Designing a minibinder against a bacterial diguanylate cyclase

The target is a bacterial diguanylate cyclase, an enzyme that makes the messenger cyclic di-GMP. Its binding site spans strands, flanking helices and loops.

Target sequence: MSLIILDVDHFKKVNDTHGHLVGDRILQLLSKRLRHNLRCQDTAFRYGGEEFVILLANTNDEEALVVARRLNRVVCEEPFSISNKLTINITISLGTACLQAEDDEQGVSLLHRADQCLLQAKTTGRNRVIAWNYLSHVPHLKVVSS

Starting binder, 63 residues: SEYEEARRIFLGLVPAINRIEKSPELQRATEPIFRDYHETSENGTPEDARKQLEKLQRKLREL

In silico complex, binder last:
């Protein structure tokens, strides 16, 4: 089992520009698009105001990264048609992690790792996927500053 | 936050899904339950999200 957590990039700006009714409509359409790109055994739901969480059944870390990258692509490449005259482009940032044998049963550690990856996706430029198991195998580039 | 209850319900799903993944019989028995959630879930208000998750969790516990 794996987990994806995602956040809509610059969602406050969407609300400030178009109003909360349009913002709410984008979240509804985003939810629909995510579901169309997931299997029925995958469980997706709105976790926060503009955050979604997805549990990927029978999915390892490599497979979770493939799914997360597909979700990122289908959101950023296809605009959202709010009305016949209003189309809005958004991007999402995603973090993913795979359940490990040493994790607690409630998935607190799993969620924490994915959330750390989401934070890194947002701080390194947004509109991207960070995966925990691939992050841990990449040497951290130390910023040499004195 | 208004989503703290939904978070608690969501984290209750992790042990259930992990158990189901280890049993082909449970996977087959729960497939209609997940399909119904997938087809009927709506991401309206936080209250709607919580109700949909509670329904899913309750149905999985009945198995």

All structures and binding outcomes here are computed predictions, not laboratory measurements. Each step mutates the working design, meaning the best binder so far.

1. Problem: Is R7E+H38F predicted to hold the target more firmly than the starting design? Solution: No, about as firmly. Binder R7 rests against target Y47 and L111, whereas E7 only grazes Y47. Binder F38 keeps histidine's contacts with target R35 and C40 and adds R39. Loss and gain may cancel, and the starting design stays.

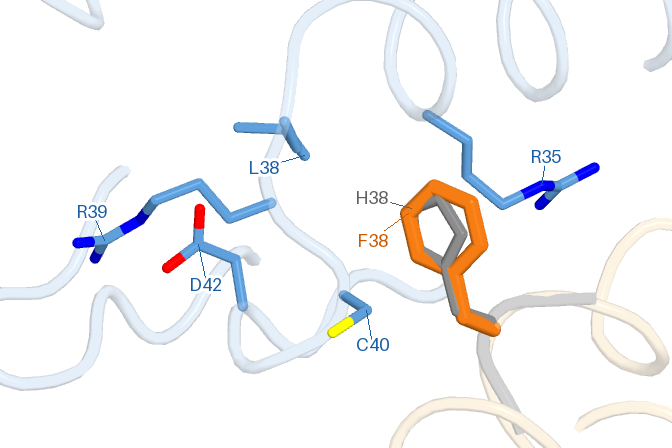
H38F beside target R35, R39 and C40, with the old side chain gray, the new one orange and target residues blue. The close-ups each come from a single predicted structure, whose polar contacts are dashed; a bond that most other predictions lack is treated as absent in the text.

2. Problem: Is R7Y+I17V predicted to bind worse than the working design? Solution: Yes, worse. In the binder's first helix, Y7 keeps target L111 but loses Y47, while the smaller V17 retains target M1 and L55 and adds A57. Step 1 tolerates a similar loss, so the contacts leave this drop unexplained.

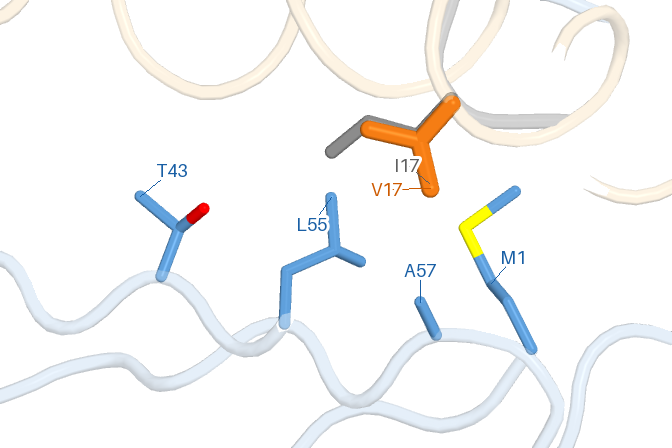
I17V beside target M1, L55 and A57.

3. Problem: Does V14N+N18L make the binder stickier in the model? Solution: No, far less sticky, and no reliable pose emerges. Binder V14 nestles among target M1, L55, Q106 and G107, while binder N18 only skims target M1 and L99. Burying a polar amide in valine's place may be costly, though N18L could contribute.

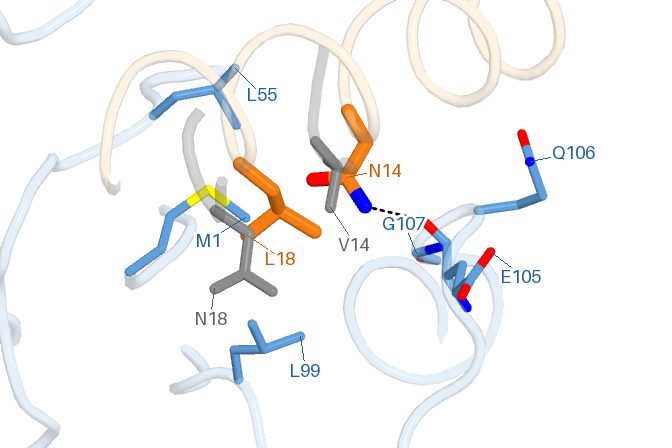
V14N+N18L near target M1, L55, L99, Q106 and G107.

4. Problem: Should we expect a firmer hold from Y3I+F10E? Solution: No, a looser one. Binder Y3 lies against target Y47 and hydrogen-bonds to the G48 backbone, whereas I3 merely brushes G48. Binder F10 covers target L3, F45, V53 and L55, but E10 keeps only F45 and V53. A charge probably suits this oily patch poorly, and a new salt bridge from binder R7 to target D115 does not compensate.

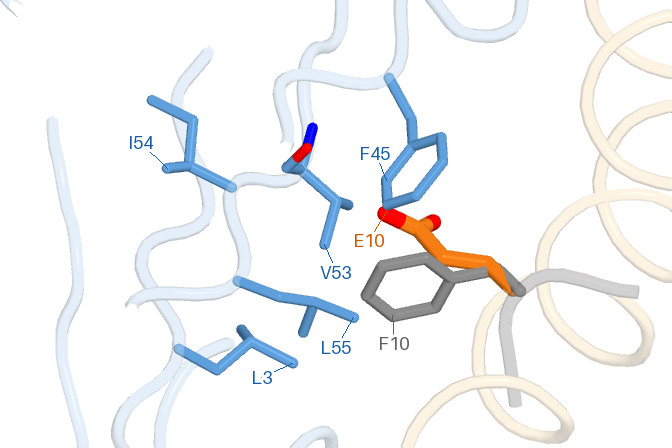
F10E beside target L3, F45, V53 and L55.

5. Problem: Is L11S+V14T a worse binder in the prediction? Solution: Yes, far worse, with no dependable placement. Binder L11 ordinarily meets target G107 and L111, next to V14's site. Both replacements bring hydroxyls and serine also removes bulk, which probably weakens the first helix's hydrophobic face.

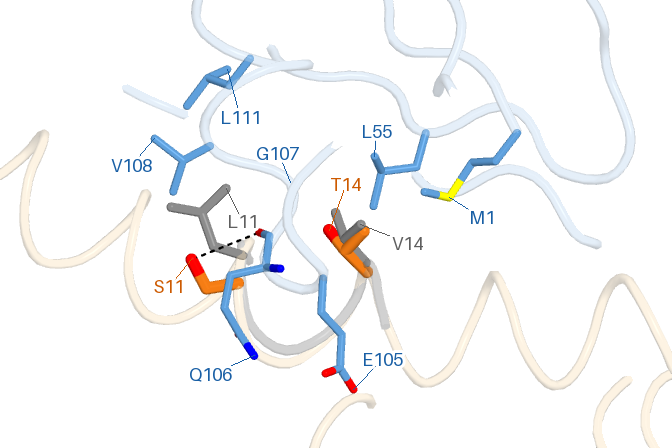
L11S+V14T near target M1, L55, G107 and L111.

6. Problem: Does R7Q+F34L raise the predicted stickiness? Solution: No, it stays about equal. Binder Q7 preserves the contacts with target Y47 and L111, suggesting that arginine's charge is dispensable. In the second helix, L34 settles against target C40 and Q41, which F34 only skims. The working design is unchanged.

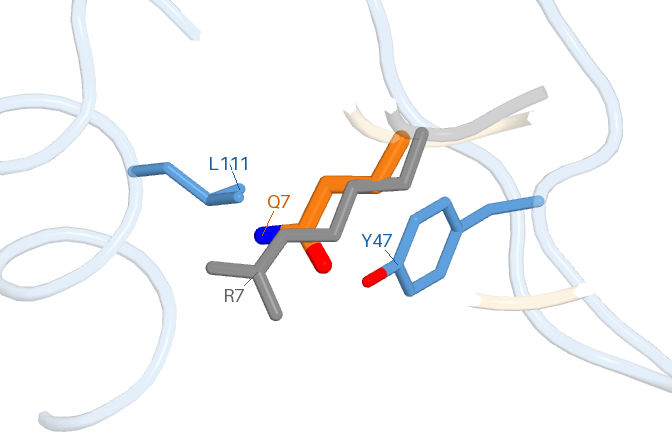
R7Q beside target Y47 and L111.

7. Problem: Is the target modelled as more firmly bound with R35Q+L53F? Solution: No, less firmly. Binder position 35 grazes target C40 either way, and third-helix position 53 still meets target F45. Binder P46 even gains target R46, so the contacts do not account for the decline.

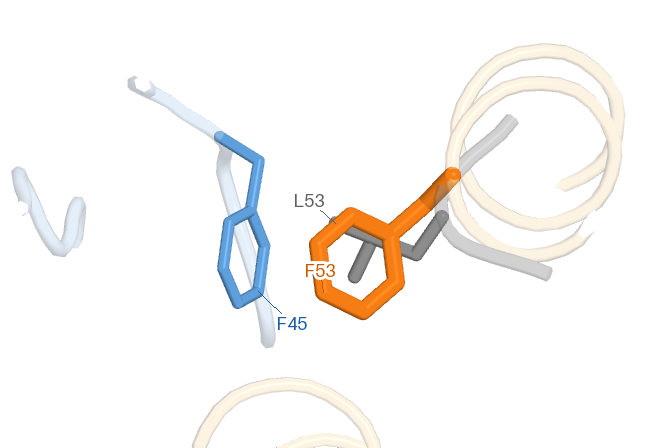
L53F beside target F45.

8. Problem: Is predicted binding worse with Y3W+V14H? Solution: Yes, worse. Binder W3 adds target R46 but loses the hydrogen bond to G48. Binder H14 bonds to the backbone of target D104, E105 and G107 while giving up L55 and Q106. The new polar bonds may not repay the loss of valine's compact, nonpolar fit.

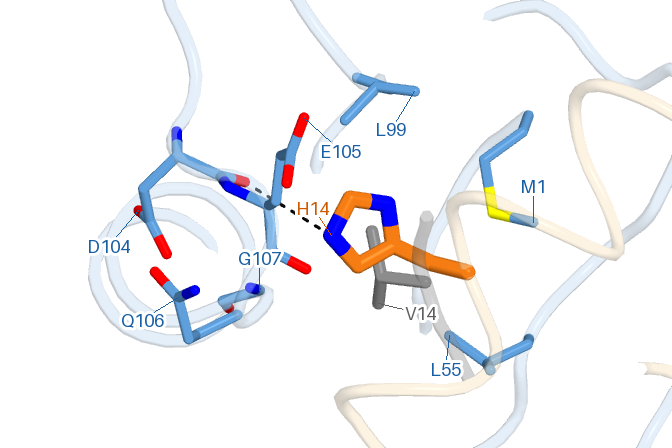
V14H beside target M1, L55, D104, E105 and G107.

9. Problem: Is I17Y+H38A expected to be stickier? Solution: No, about equally sticky. Binder Y17 keeps target M1 and L55, adds A57 and hydrogen-bonds to Q41 and T43. Binder A38 keeps target R35 but loses C40. Position 17 appears to have room for a ring, but the pair is not carried forward.

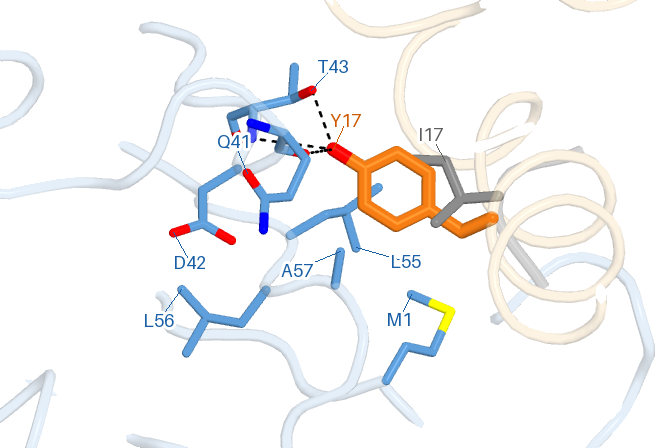
I17Y beside target M1, Q41, T43, L55 and A57.

10. Problem: Does Y3F+V14K give a firmer predicted hold? Solution: No, a weaker one. The pose shifts, taking binder F3 to target L111 and H112 and leaving K14 only glancing contacts. Binder F10 loses target F45 and V53, and binder E2 approaches the like-charged target E51. A long, charged lysine plausibly fits valine's niche badly.

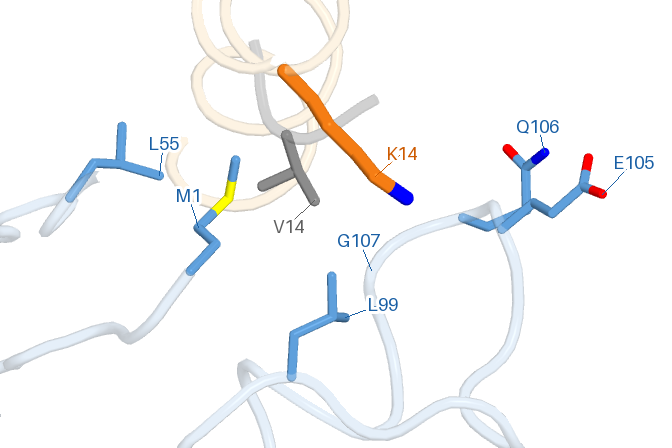
V14K near target M1, L99 and E105.

11. Problem: Does F10K+E21R bind worse in the model? Solution: Yes, far worse, and its placement is uncertain. Lysine puts a charge where binder F10 meets the target's oily patch. Arginine replaces binder E21, which hydrogen-bonds to the backbone of target M1 and N58. Either could be responsible.

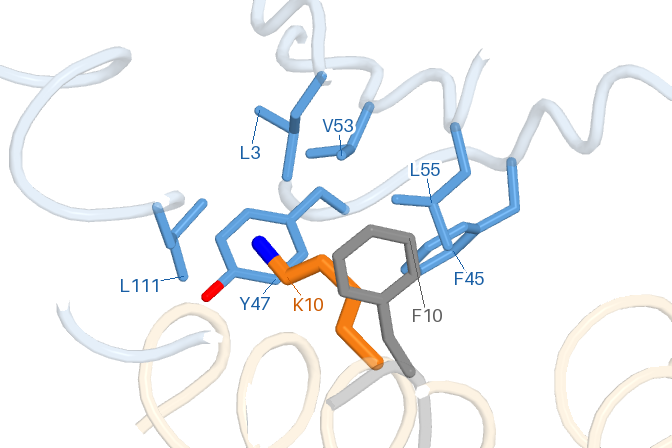
F10K, with the variant laid onto the earlier pose, near target L3, F45, V53 and L55.

12. Problem: Is E21L+Q27S predicted to be stickier? Solution: No, less sticky. Binder L21 touches target A57 but cannot form glutamate's hydrogen bonds, and S27 loses a faint contact with target N58. The pose moves, and binder V14 and I17 both lose target M1, suggesting that E21 helps anchor this end of the helix.

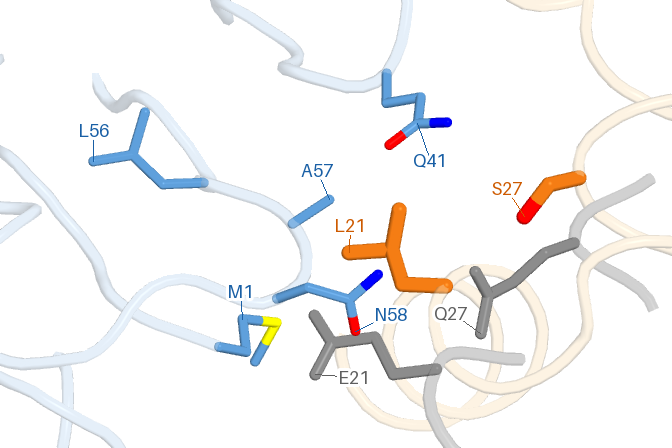
E21L+Q27S near target M1, A57 and N58.

13. Problem: Is a firmer hold expected with V14A+N43K? Solution: No, a far weaker one, without a trustworthy pose. Alanine is nonpolar but may underfill the space by target M1 and L55. The binder's loop residue N43 only brushes target Q28, though an effect of lysine cannot be excluded.

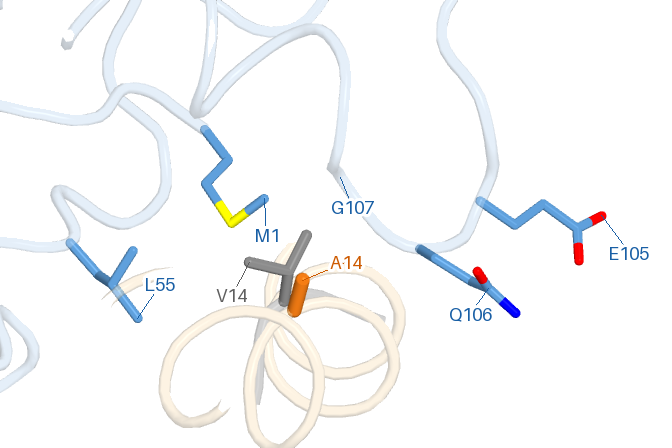
V14A near target M1, L55, Q106 and G107.

14. Problem: Is V14S+S41D computed to bind worse? Solution: Yes, far worse, with no convincing placement. Binder S41, in the loop, has just a faint contact with target R35, while serine at 14 is smaller and more polar than valine. Every V14 replacement accompanies a decline, which implicates that position, although none is tested alone.

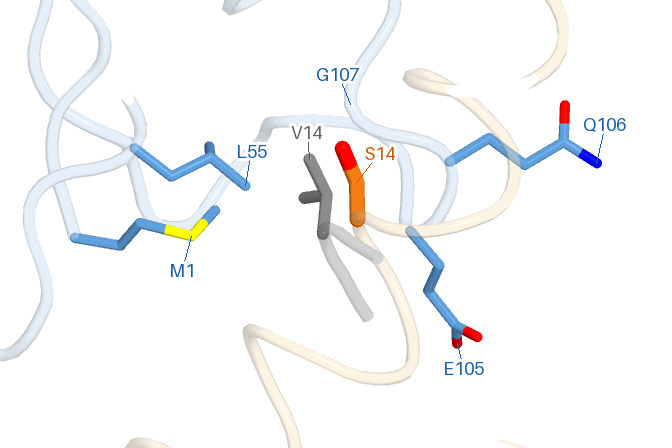
V14S near target M1, L55, Q106 and G107.

15. Problem: Does Y3V+S41A make the modelled binder stickier? Solution: No, about equally sticky. Binder V3 keeps target Y47 but loses G48 and its hydrogen bond, and A41 makes no lasting contact. That bond therefore seems optional, and the starting design remains the working design.

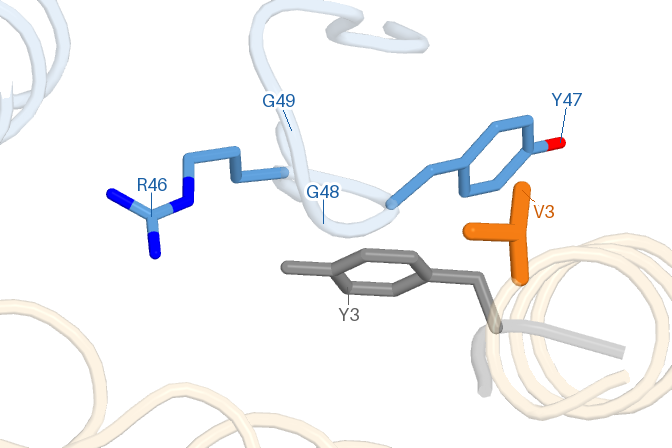
Y3V beside target Y47 and G48.

16. Problem: Is Y3F+F10L predicted to hold the target more firmly? Solution: Yes, far more firmly. Binder F3 keeps only target Y47. Binder L10 retains target L3, F45 and V53, and exchanges L55 for Y47 and L111. Nearby, binder L11 moves from target L111 to Q106 and V108. Branched leucine may seat the helix better than a flat ring, though neither mutation is isolated. Both enter the working design.

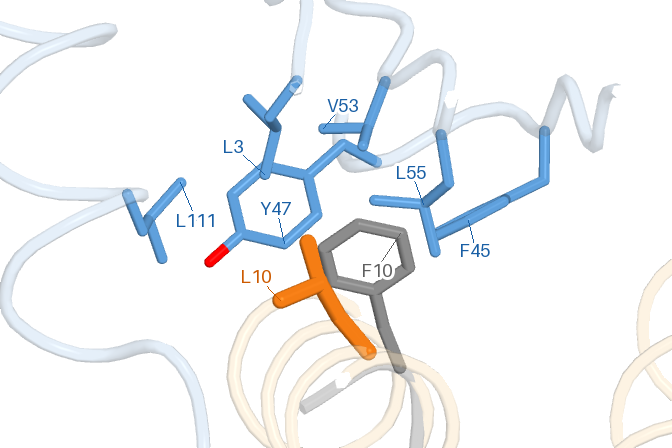
F10L beside target L3, F45, Y47, V53 and L111.

17. Problem: Is E2Q+L10M expected to bind worse than this new working design? Solution: Yes, far worse. Binder Q2 loses a marginal contact with target Y47, and M10 keeps target F45 and L111 but loses L3, Y47 and V53. Methionine is also hydrophobic, so shape probably matters here too.

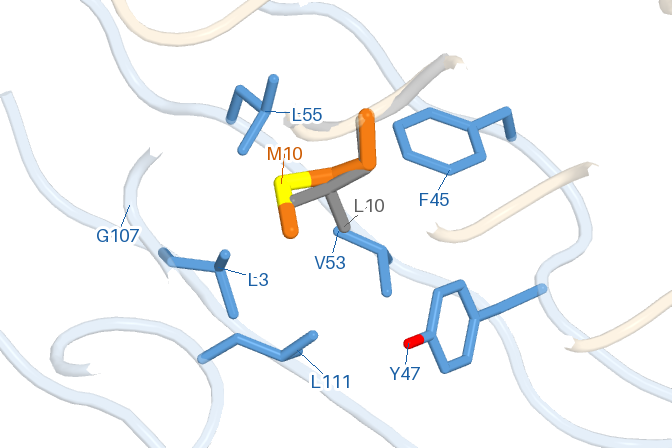
L10M near target L3, F45, Y47, V53 and L111.

18. Problem: Does F3Y+G44L make the binder stickier in the prediction? Solution: Yes, stickier. Restored binder Y3 meets target Y47 and G48 and hydrogen-bonds to E51. Binder G44 has no persistent contact, but L44 tucks against target S31, R35, A44, F45 and F52, and its backbone bonds to that of R46. Filling this space plausibly anchors the loop, even as binder H38 loses hydrogen bonds to target C40 and D42. The pair shares the credit, and both are kept.

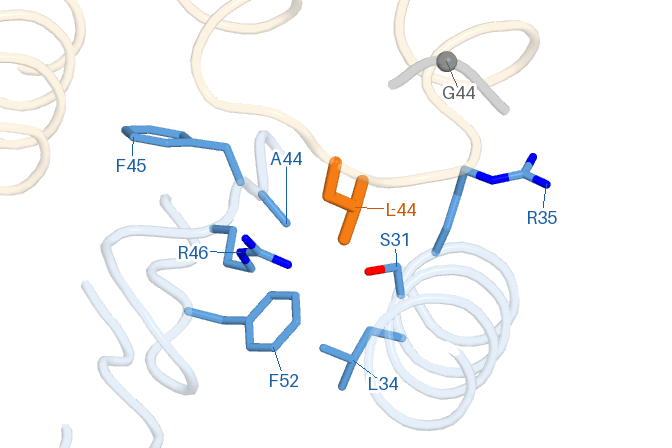
G44L, with the old binder laid onto the new pose, beside target S31, R35, F45, R46 and F52.

The best design overall differs from the start by F10L+G44L. It is predicted to bind far better, with a confidently modelled interface.

Final binder: SEYEEARRILLGLVPAINRIEKSPELQRATEPIFRDYHETSENLTPEDARKQLEKLQRKLREL

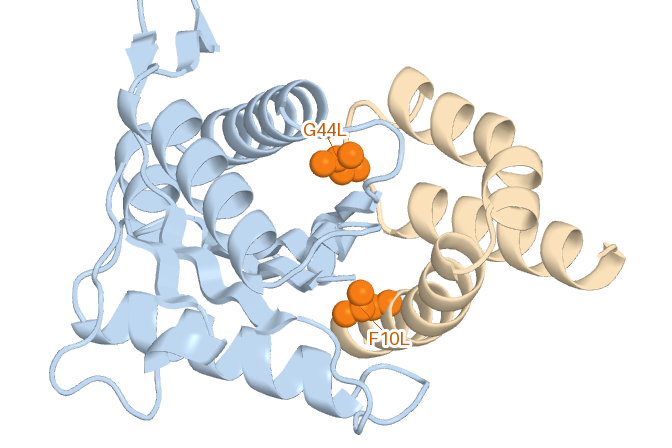
The final complex, with the target pale blue, the binder pale orange and side chains that differ from the start as orange spheres.

What does this target want? Mutations come in pairs, so single-position preferences are inferences. The predictions favor a nonpolar face on the binder's first helix: leucine at 10 against target L3, Y47 and V53, leucine at 11 by target G107, and valine at 14 by target M1 and L55. They also favor glutamate at binder 21, bonding to the backbone of target M1 and N58, and leucine at binder 44, reaching target F45 and F52. Binder positions 3, 7, 17 and 38 tolerate some substitutions.

The predictions disfavor charge or methionine at binder 10, smaller, polar or bulkier residues at 14, and loss of the hydrogen-bonding side chain at 21. Extra contacts alone do not ensure better predicted binding.